The target is a YdhG-like domain-containing protein from Sphingomonas: MCGGTLSGDIAARLADARRLVRAAWPGAVERSLKRSEGQTFLYAASATGAAVLRLVVDPPNLILHFAEGVRLSDPLCLLQGEGRRGRYICLGSPRIRDDGDVSALIHAAVAGMEPGG

The starting antibody Fv, with heavy (H:) and light (L:) chains each numbered sequentially and target residues left unprefixed, is: VH: DVQLQESGPSLVKPSQTLSLTCSVTGDEITEFDYSWIRKFPGNRLEYMGFVDFEGNVYYNPSLKSRISITRDTSKNQYYLDLNSVTTEDTATYYCANRNLYYWGQGTLVTVSA VL: DIVLTQSPATLSVTPGNSVSLSCRASQSVSGYLHWYQQKSHESPRLLIKYASYSMSGIPSRFSGSGSGTDFTLSINSVETEDFGMYFCQQGYTNLYTFGGGTKLEIK

Modelled complex:
């Protein structure tokens, strides 16, 4: 759950989250967008491809957004959002048991990419 | 820095469509999500909806039959259309980013015969 | 809709004294509760996000606490520039809702 939750150093948690994405998707191309209040990291199959997922820095929270999240199997009900396609999780949520829960969603998102895209 | 600025008419007649533009600078609207909010006389704030970075929309259910949020990515602008307005739609209208961290300065729209 | 009830509606305070503003949600919003200040003829200014995280540039005399349904904004040693309206807002659902506001005024 986001908001009000105690979390560690946001910088250390961000570094851990970026490593987790790279471990789950070694071929990802990462781009960053910087804002006055934080950063967003976009992950795609190519430098010009659409982002499959985004890591959003919104202190004190880290948010992982899945562009096609509506298609993902989510037996633990970690995904939030009511958009037509996208869904997100808060990496500080107490419903996340360990990194494996997050990795499973990332693997599912990568496996669901359209061929050729 | 991110800046948002509302523009449009300040007076709209009942039954017409209220149309507003939000001009965004400092961010690309293809990368982030944006909202419309209004503040009625008497200090009541109402969230109207958002458009996400892919162009998908969410609308307040109380407005769903009358509201349209669209965008023009080549101009880095997004828009509010509110159909069939009545005097109850008189308010100050704000654009903001989705999380409401950055707000425009607001524009008062009066609906009057 | 998630209803946010702010109390008191008006709070009169002598500068230098401390105050607490209440926001209660009709159902749990977890920690997705944000506080805004709005002075006359200005747009709302975000003070505190996620119940207790202070935005950059906000004076340290502002602090937030709470989770679930009960939230508090505290202002220690109120200054004359603090007078105006204060709103809470929940972001737990896509249909964001706001409290009715608390007017902070000079006693």
């Amino acid at each position: 759950m986001c908001g009000g939750t105690l979390s560690g150093d946001i910088a250390a948690r961000l570094a851990d989250a970026r490593r987790l994405v790279r471990a789950a998707w070694p071929g990802a191309v990462e781009r960053s967008l910087k804002r006055s209040e934080g950063q967003t990291f976009l992950y795609a199959a190519s430098a010009t491809g659409a982002a499959v997922l985004r890591l959003v820095v919104d202190p004190p929270n880290l948010i992982l957004h899945f562009a096609e999240g509506v298609r993902l199997s989510d037996p633990l009900c970690l995904l939030q959002g009511e958009g037509r396609r996208g869904r997100y999780i808060c990496l500080g949520s107490p419903r996340i048991r360990d990194d494996g829960d997050v990795s499973a969603l990332i693997h599912a998102a990568v496996a669901g990419m359209e061929p050729g895209g | 820095d991110v800046q948002l600025q509302e523009s449009g008419p300040s007076l709209v007649k009942p039954s017409q469509t209220l149309s507003l533009t939000c001009s965004v600078t400092g961010d690309e609207i293809t990368e982030f999500d944006y909202s419309w909010i209004r503040k009625f006389p008497g200090n009541r704030l109402e969230y109207m909806g958002f458009v996400d970075f892919e162009g998908n929309v969410y609308y307040n259910p109380s407005l769903k039959s009358r509201i349209s949020i669209t965008r023009d990515t080549s101009k880095n602008q997004y828009y509010l259309d509110l159909n069939s307005v009545t005097t109850e739609d008189t308010a100050t209208y704000y654009c903001a980013n989705r999380n409401l961290y950055y707000w425009g300065q607001g524009t008062l729209v009066t609906v009057s015969a | 809709d998630i209803v946010l009830t702010q109390s008191p509606a008006t709070l009169s305070v002598t500068p230098g004294n401390s105050v607490s503003l209440s926001c209660r949600a009709s159902q749990s919003v977890s920690g997705y509760l944000h506080w805004y200040q709005q002075k006359s003829h200005e747009s709302p200014r975000l003070l505190i996000k996620y119940a207790s995280y202070s935005m950059s540039g906000i004076p340290s005399r502002f602090s937030g606490s709470g989770s679930g349904t009960d939230f508090t904004l505290s202002i220690n040693s109120v200054e004359t520039e603090d007078f105006g309206m204060y709103f809470c807002q929940q972001g737990y659902t896509n249909l964001y809702t706001f409290g009715g506001g608390t007017k902070l005024e000079i006693k």

Every structure and binding effect here is computed, and none is measured.

Problem: Framework residue L:Lys49 forms a salt bridge with Asp58 and hydrogen-bonds to the Pro59 backbone, while L:Met55 has no steady contact. What does L:K49S + L:M55R do?

Solution: The mutant ranks far lower, so the start remains the working design. No reliable binding arrangement emerges. Losing the charge that pairs with Asp58 is a plausible cause, though the replacements are not separated.

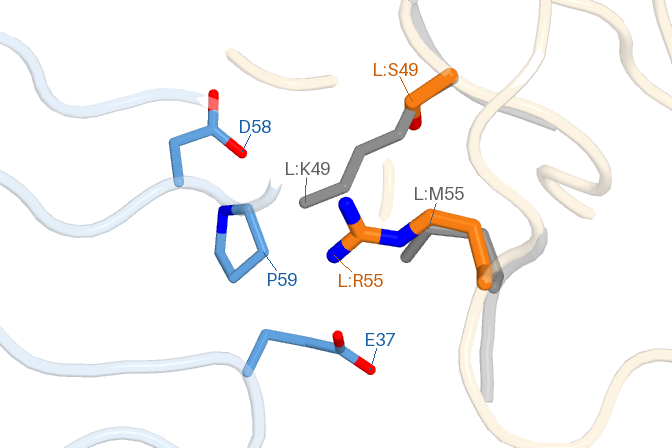
L:K49S + L:M55R is laid onto the earlier pose near Glu37, Asp58 and Pro59, with old side chains gray, new ones orange and target residues blue. Each close-up shows one of several predicted models, with close polar atoms joined by dashes; only those that persist from model to model count as bonds in the text.

Problem: H:Tyr58, in CDR-H2, makes no lasting contact. Does removing its hydroxyl with H:Y58F matter?

Solution: The ranking barely moves, and tyrosine stays. Phenylalanine also finds no partner, suggesting that the hydroxyl contributes little here. Elsewhere, H:Glu31 loses its salt bridge with Arg31.

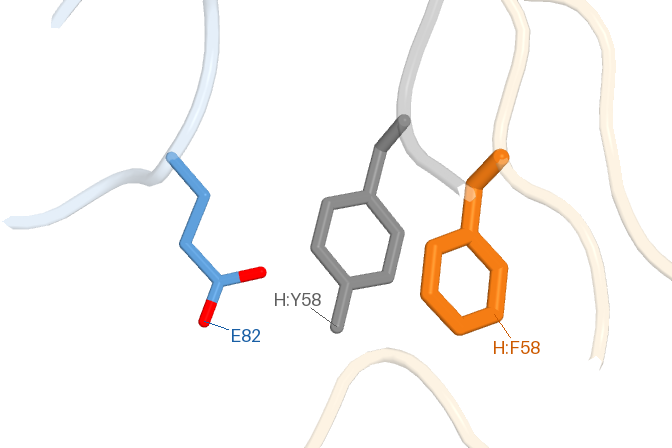
H:Y58F is shown with Glu82.

Problem: L:Tyr32, in CDR-L1, rests against Cys2 and hydrogen-bonds to its backbone and to Gln80. How does L:Y32N fare?

Solution: It ranks higher and becomes the working design. Asparagine keeps the Cys2 hydrogen bond and adds a backbone-to-backbone bond with Gly3, while H:Tyr101 settles against Glu37. The smaller side chain may let the two backbones approach.

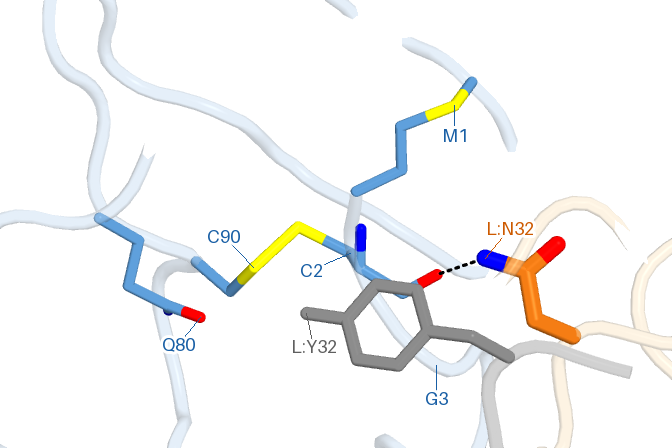
L:Y32N is shown with Cys2, Gly3 and Gln80.

Problem: In CDR-H3, H:Asn99 grazes Glu37 and Asp58, and H:Tyr101 lies against Glu37. What follows from H:N99R + H:Y101W?

Solution: The pair is expected to hurt and is dropped. H:Arg99 contacts Met1 and forms a salt bridge with Asp58, and H:Trp101 covers Glu37 and Asp58. However, the new arginine sits near Arg35, and L:Tyr50 leaves Gly3. Repulsion between the arginines may outweigh the gains.

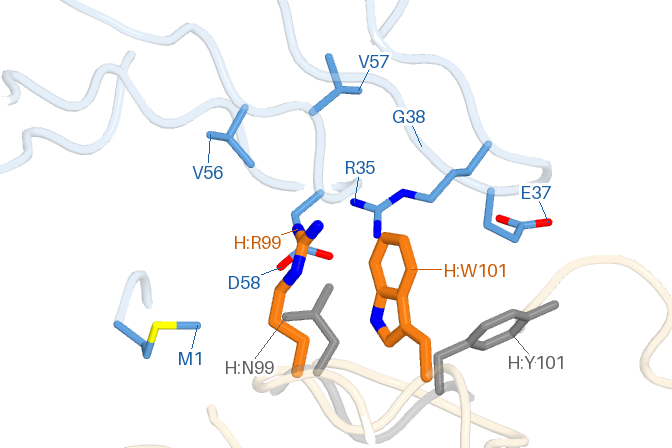
H:N99R + H:Y101W is shown with Met1, Arg35, Glu37 and Asp58.

Problem: H:Asn97, also in CDR-H3, only brushes Arg35 and Glu37. What about H:N97L?

Solution: This mutant ranks worse and is set aside. Leucine packs against Arg35 and L:Met55 reaches Glu37, so the contacts do not explain the result. Perhaps these charged surroundings favor a polar side chain.

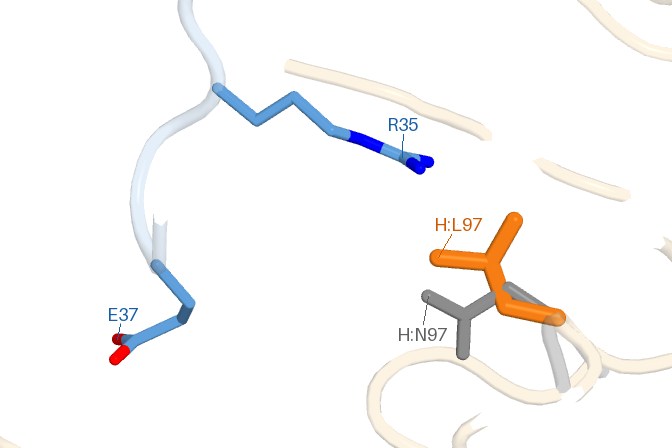
H:N97L is shown with Arg35 and Glu37.

Problem: L:Lys49 still holds Asp58 and the Pro59 backbone. What happens with an aromatic ring there, L:K49W?

Solution: It ranks far worse, and lysine stays. The antibody cannot be placed confidently on the target. This single replacement points to Lys49 itself, probably because tryptophan lacks its charge and crowds the site.

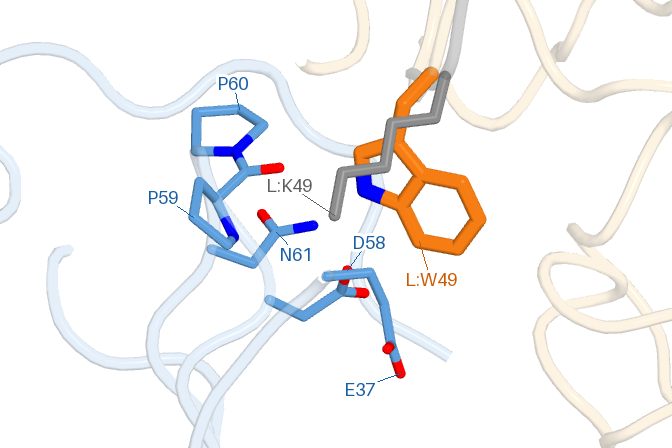
L:K49W is laid onto the earlier pose near Glu37, Asp58 and Pro59.

Problem: H:Tyr58 still has no steady partner. How does H:Y58F behave with L:Asn32 present?

Solution: Again the ranking is about level, and the replacement is not kept. Phenylalanine stays unengaged. The H:Glu31 salt bridge with Arg54 and the H:Tyr101 packing against Glu37 disappear, apparently at little cost.

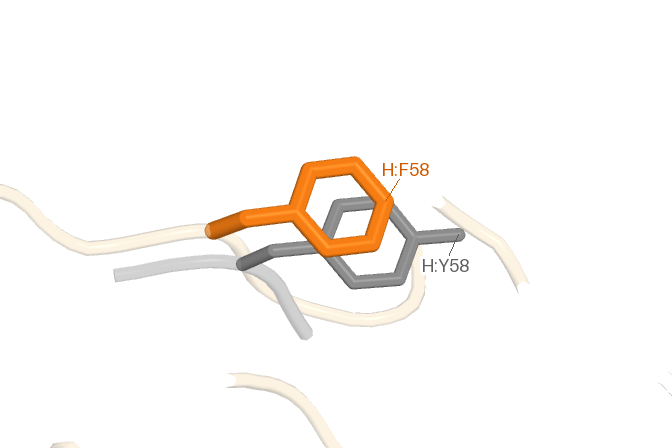
H:Y58F is shown with no target residue close enough to draw.

Problem: In CDR-H1, H:Asp27 packs and pairs with Arg35, and H:Phe32 lies against Leu33 and Arg35. In CDR-H2, H:Glu54 forms a salt bridge with Arg85. Where does H:D27E + H:F32Y + H:E54G land?

Solution: It ranks far lower and is discarded. H:Glu27 keeps the salt bridge and H:Tyr32 keeps Leu33, but neither packs against Arg35, and H:Gly54 has no partner. The pose shifts, costing contacts with Arg54, Glu37 and Ser36. A looser fit around Arg35 may contribute, though no single replacement can be blamed.

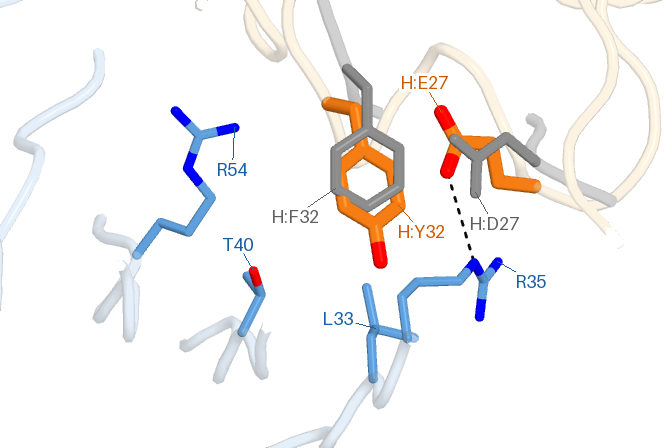
H:D27E + H:F32Y is shown with Leu33 and Arg35.

Problem: L:Ser30, in CDR-L1, lightly touches Gly3 and Thr5. What does the bulkier L:S30Y do?

Solution: It ranks about the same, so serine remains. The ring finds no stable contact and probably faces solvent, although L:Asn94 gains a hydrogen bond to Glu82.

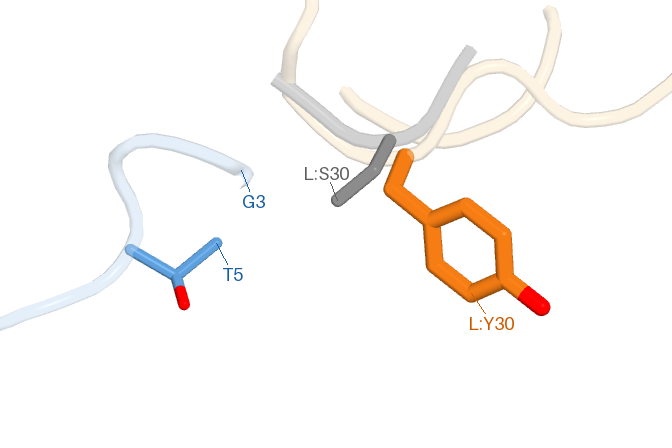
L:S30Y is shown with Gly3 and Thr5.

Problem: H:Phe53 in CDR-H2 packs against Arg54 and His65, L:Tyr53 in CDR-L2 against Pro59 and Pro60, and L:Tyr96 in CDR-L3 against Met1. How does H:F53M + L:Y53N + L:Y96W compare?

Solution: The combination is expected to hurt and is not adopted. Methionine keeps only Arg54, asparagine keeps only Pro60, and tryptophan loses Met1. Reduced packing is the likely cause, as flat rings suit histidine and proline surfaces, but each replacement's share is unknown.

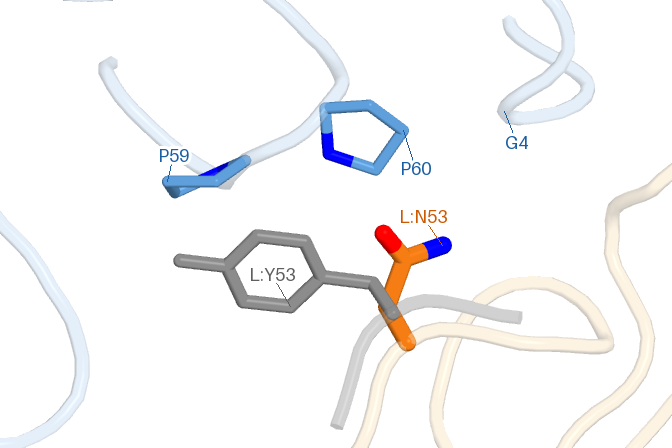
L:Y53N is shown with Pro59 and Pro60.

Problem: H:Asn56 in CDR-H2 skims Arg84, and L:Gly31 in CDR-L1 shares a backbone hydrogen bond with Gly3. What comes of H:N56D + L:G31R?

Solution: The mutant ranks better, and both replacements enter the working design. H:Asp56 packs against Arg84 and forms a salt bridge with it, while L:Arg31 packs against Gly3 in place of the hydrogen bond. Glu37 trades packing with H:Tyr101 for L:Met55. The new charge pair is a plausible reason, though it is not tested alone.

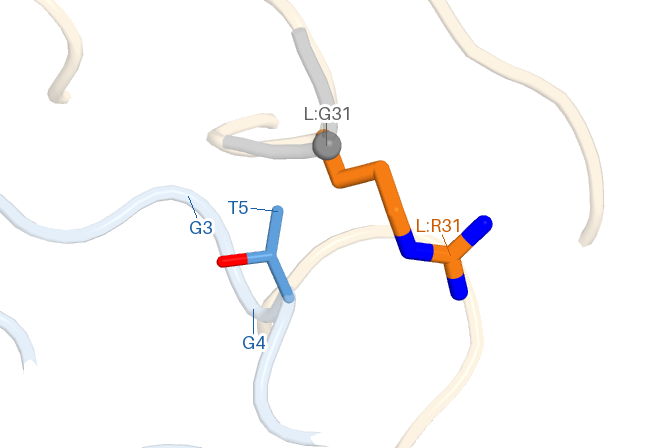
L:G31R is shown with Gly3, Gly4 and Thr5.

Problem: H:Phe53 sits against Arg54 and His65. What does a larger ring, H:F53W, change?

Solution: The ranking holds roughly steady, and phenylalanine stays. Tryptophan keeps His65 and exchanges Arg54 for Ala67, seemingly an even trade.

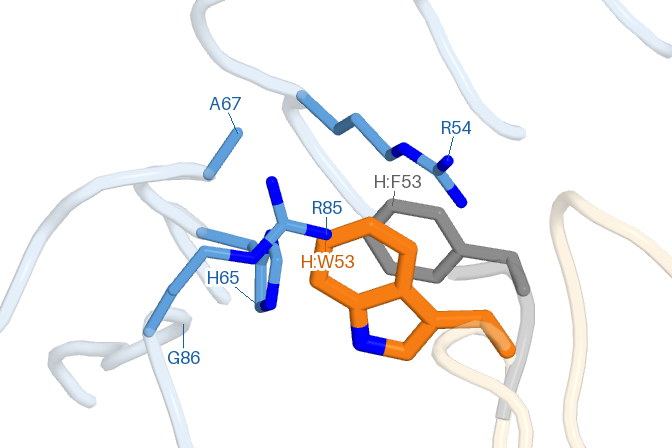
H:F53W is shown with Arg54, His65 and Ala67.

Problem: H:Thr30, in CDR-H1, has no steady target contact. What is the effect of H:T30G?

Solution: It is expected to help and is carried forward. Glycine makes no contact either, but H:Glu28 takes over the Arg31 salt bridge from H:Glu31. H:Glu54 leaves Arg85 for the Gly86 backbone, H:Asp56 bonds to the Arg84 backbone, and H:Tyr101 loses its hydrogen bond to Asp58. Glycine's flexibility may let the loop settle differently.

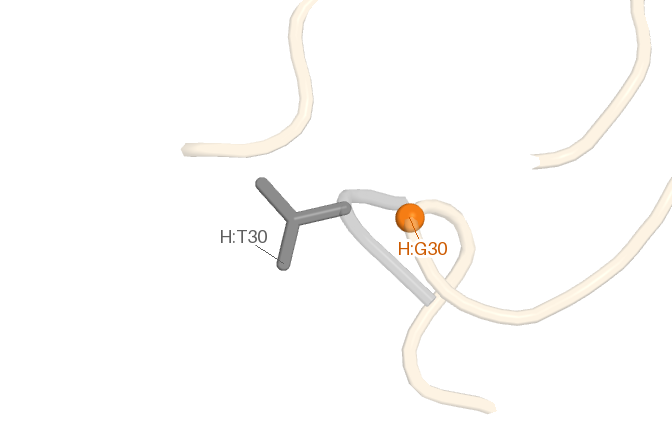
H:T30G is shown with no target residue within drawing range.

Problem: H:Phe53 contacts Arg54 and His65, nearby H:Gly55 just reaches Arg84, and H:Tyr101 leans on Glu37. How does H:F53Y + H:G55D + H:Y101R rank?

Solution: It ranks far worse, leaving the working design unchanged. H:Tyr53 adds a hydrogen bond to His65 and H:Arg101 a salt bridge with Glu37, while H:Asp55 finds no partner. Meanwhile H:Asp1, H:Val2 and H:Glu28 lose contacts with Ser36, Arg35 and Arg31, respectively. Those losses, or strain from replacing a loop glycine, may outweigh the new bonds.

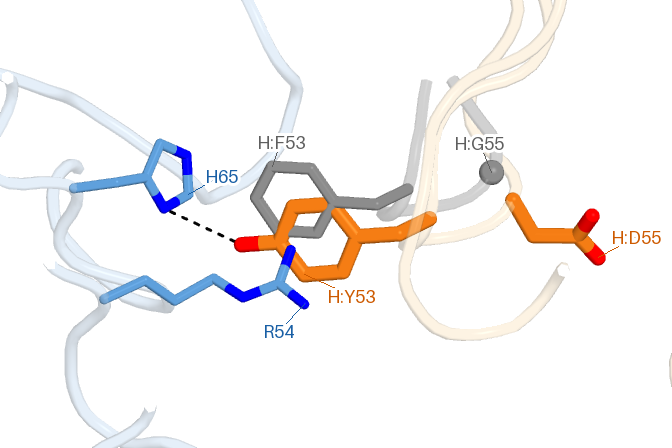
H:F53Y + H:G55D is shown with Arg54 and His65.

Problem: L:Met55, in CDR-L2, now rests on Glu37. What does L:M55L bring?

Solution: The ranking is essentially unchanged, and methionine is retained. Leucine makes the same contact, so either hydrophobic side chain seems adequate.

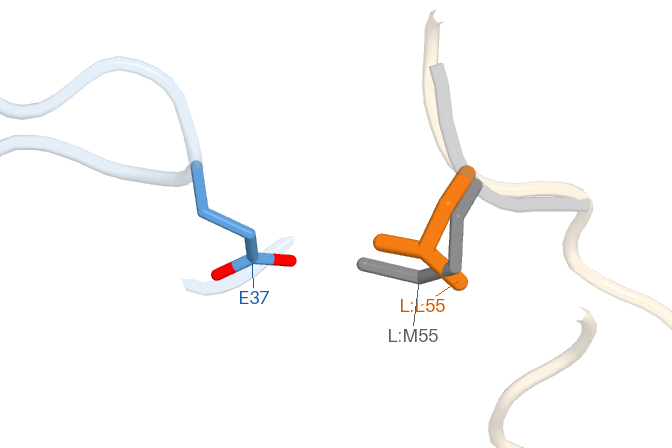
L:M55L is shown with Glu37.

Problem: H:Phe32 packs against Leu33 and Arg35. In CDR-L3, L:Gly91 grazes Met1 and L:Leu95 has no regular partner. What results from H:F32W + L:G91S + L:L95I?

Solution: This mutant ranks higher and becomes the working design. Tryptophan keeps both contacts and adds Gln39, while L:Ser91 still grazes Met1 and L:Ile95 stays unengaged. H:Glu54 switches from Gly86 to His65 and L:Tyr50 packs against Asp58, though bonds to Arg31 and Ser36 are lost. The broader ring may explain the gain, but the light-chain replacements could act indirectly.

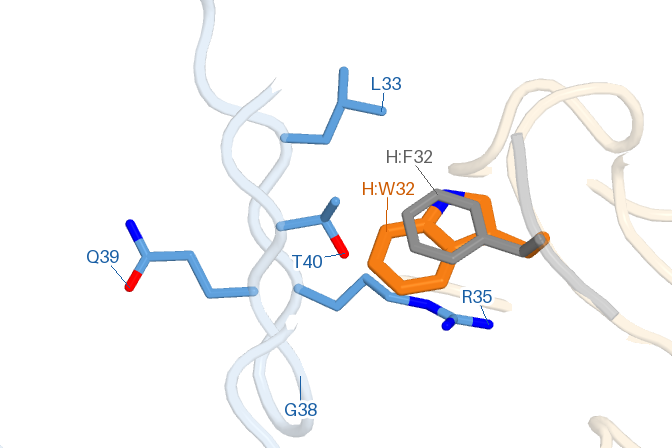
H:F32W is shown with Leu33, Arg35 and Gln39.

The best design overall carries H:T30G + H:F32W + H:N56D + L:G31R + L:Y32N + L:G91S + L:L95I, has a confidently predicted interface, and ranks far higher than the start: VH: DVQLQESGPSLVKPSQTLSLTCSVTGDEIGEWDYSWIRKFPGNRLEYMGFVDFEGDVYYNPSLKSRISITRDTSKNQYYLDLNSVTTEDTATYYCANRNLYYWGQGTLVTVSA VL: DIVLTQSPATLSVTPGNSVSLSCRASQSVSRNLHWYQQKSHESPRLLIKYASYSMSGIPSRFSGSGSGTDFTLSINSVETEDFGMYFCQQSYTNIYTFGGGTKLEIK

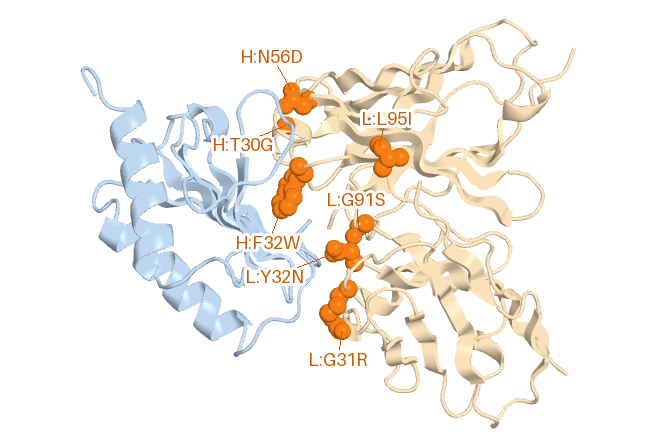
The final complex shows the target in pale blue, the binder in pale orange and the changed side chains as orange spheres.

The predictions favor a lysine at L:49, which in the final model pairs with Glu37 and Asp58 and bonds to the Pro59 backbone. They also favor acidic residues facing the target's arginines: H:Asp27 at Arg35, H:Glu31 at Arg54 and H:Asp56 at Arg84. Aromatic rings supply much of the packing, with H:Trp32 on Leu33 and Arg35, H:Phe53 on His65, H:Tyr101 and H:Tyr102 on Glu37, and L:Tyr50 and L:Tyr53 along Asp58 to Pro60. Smaller residues are preferred at L:32 (asparagine) and H:30 (glycine).

The same predictions argue against replacing L:Lys49 or putting leucine at H:97. Less certainly, because the replacements come in groups, they disfavor placing positive charge near Arg35, loosening the packing around it, or removing the rings that cover His65 and the prolines. A new salt bridge or hydrogen bond does not ensure better predicted binding when existing contacts are lost along with it.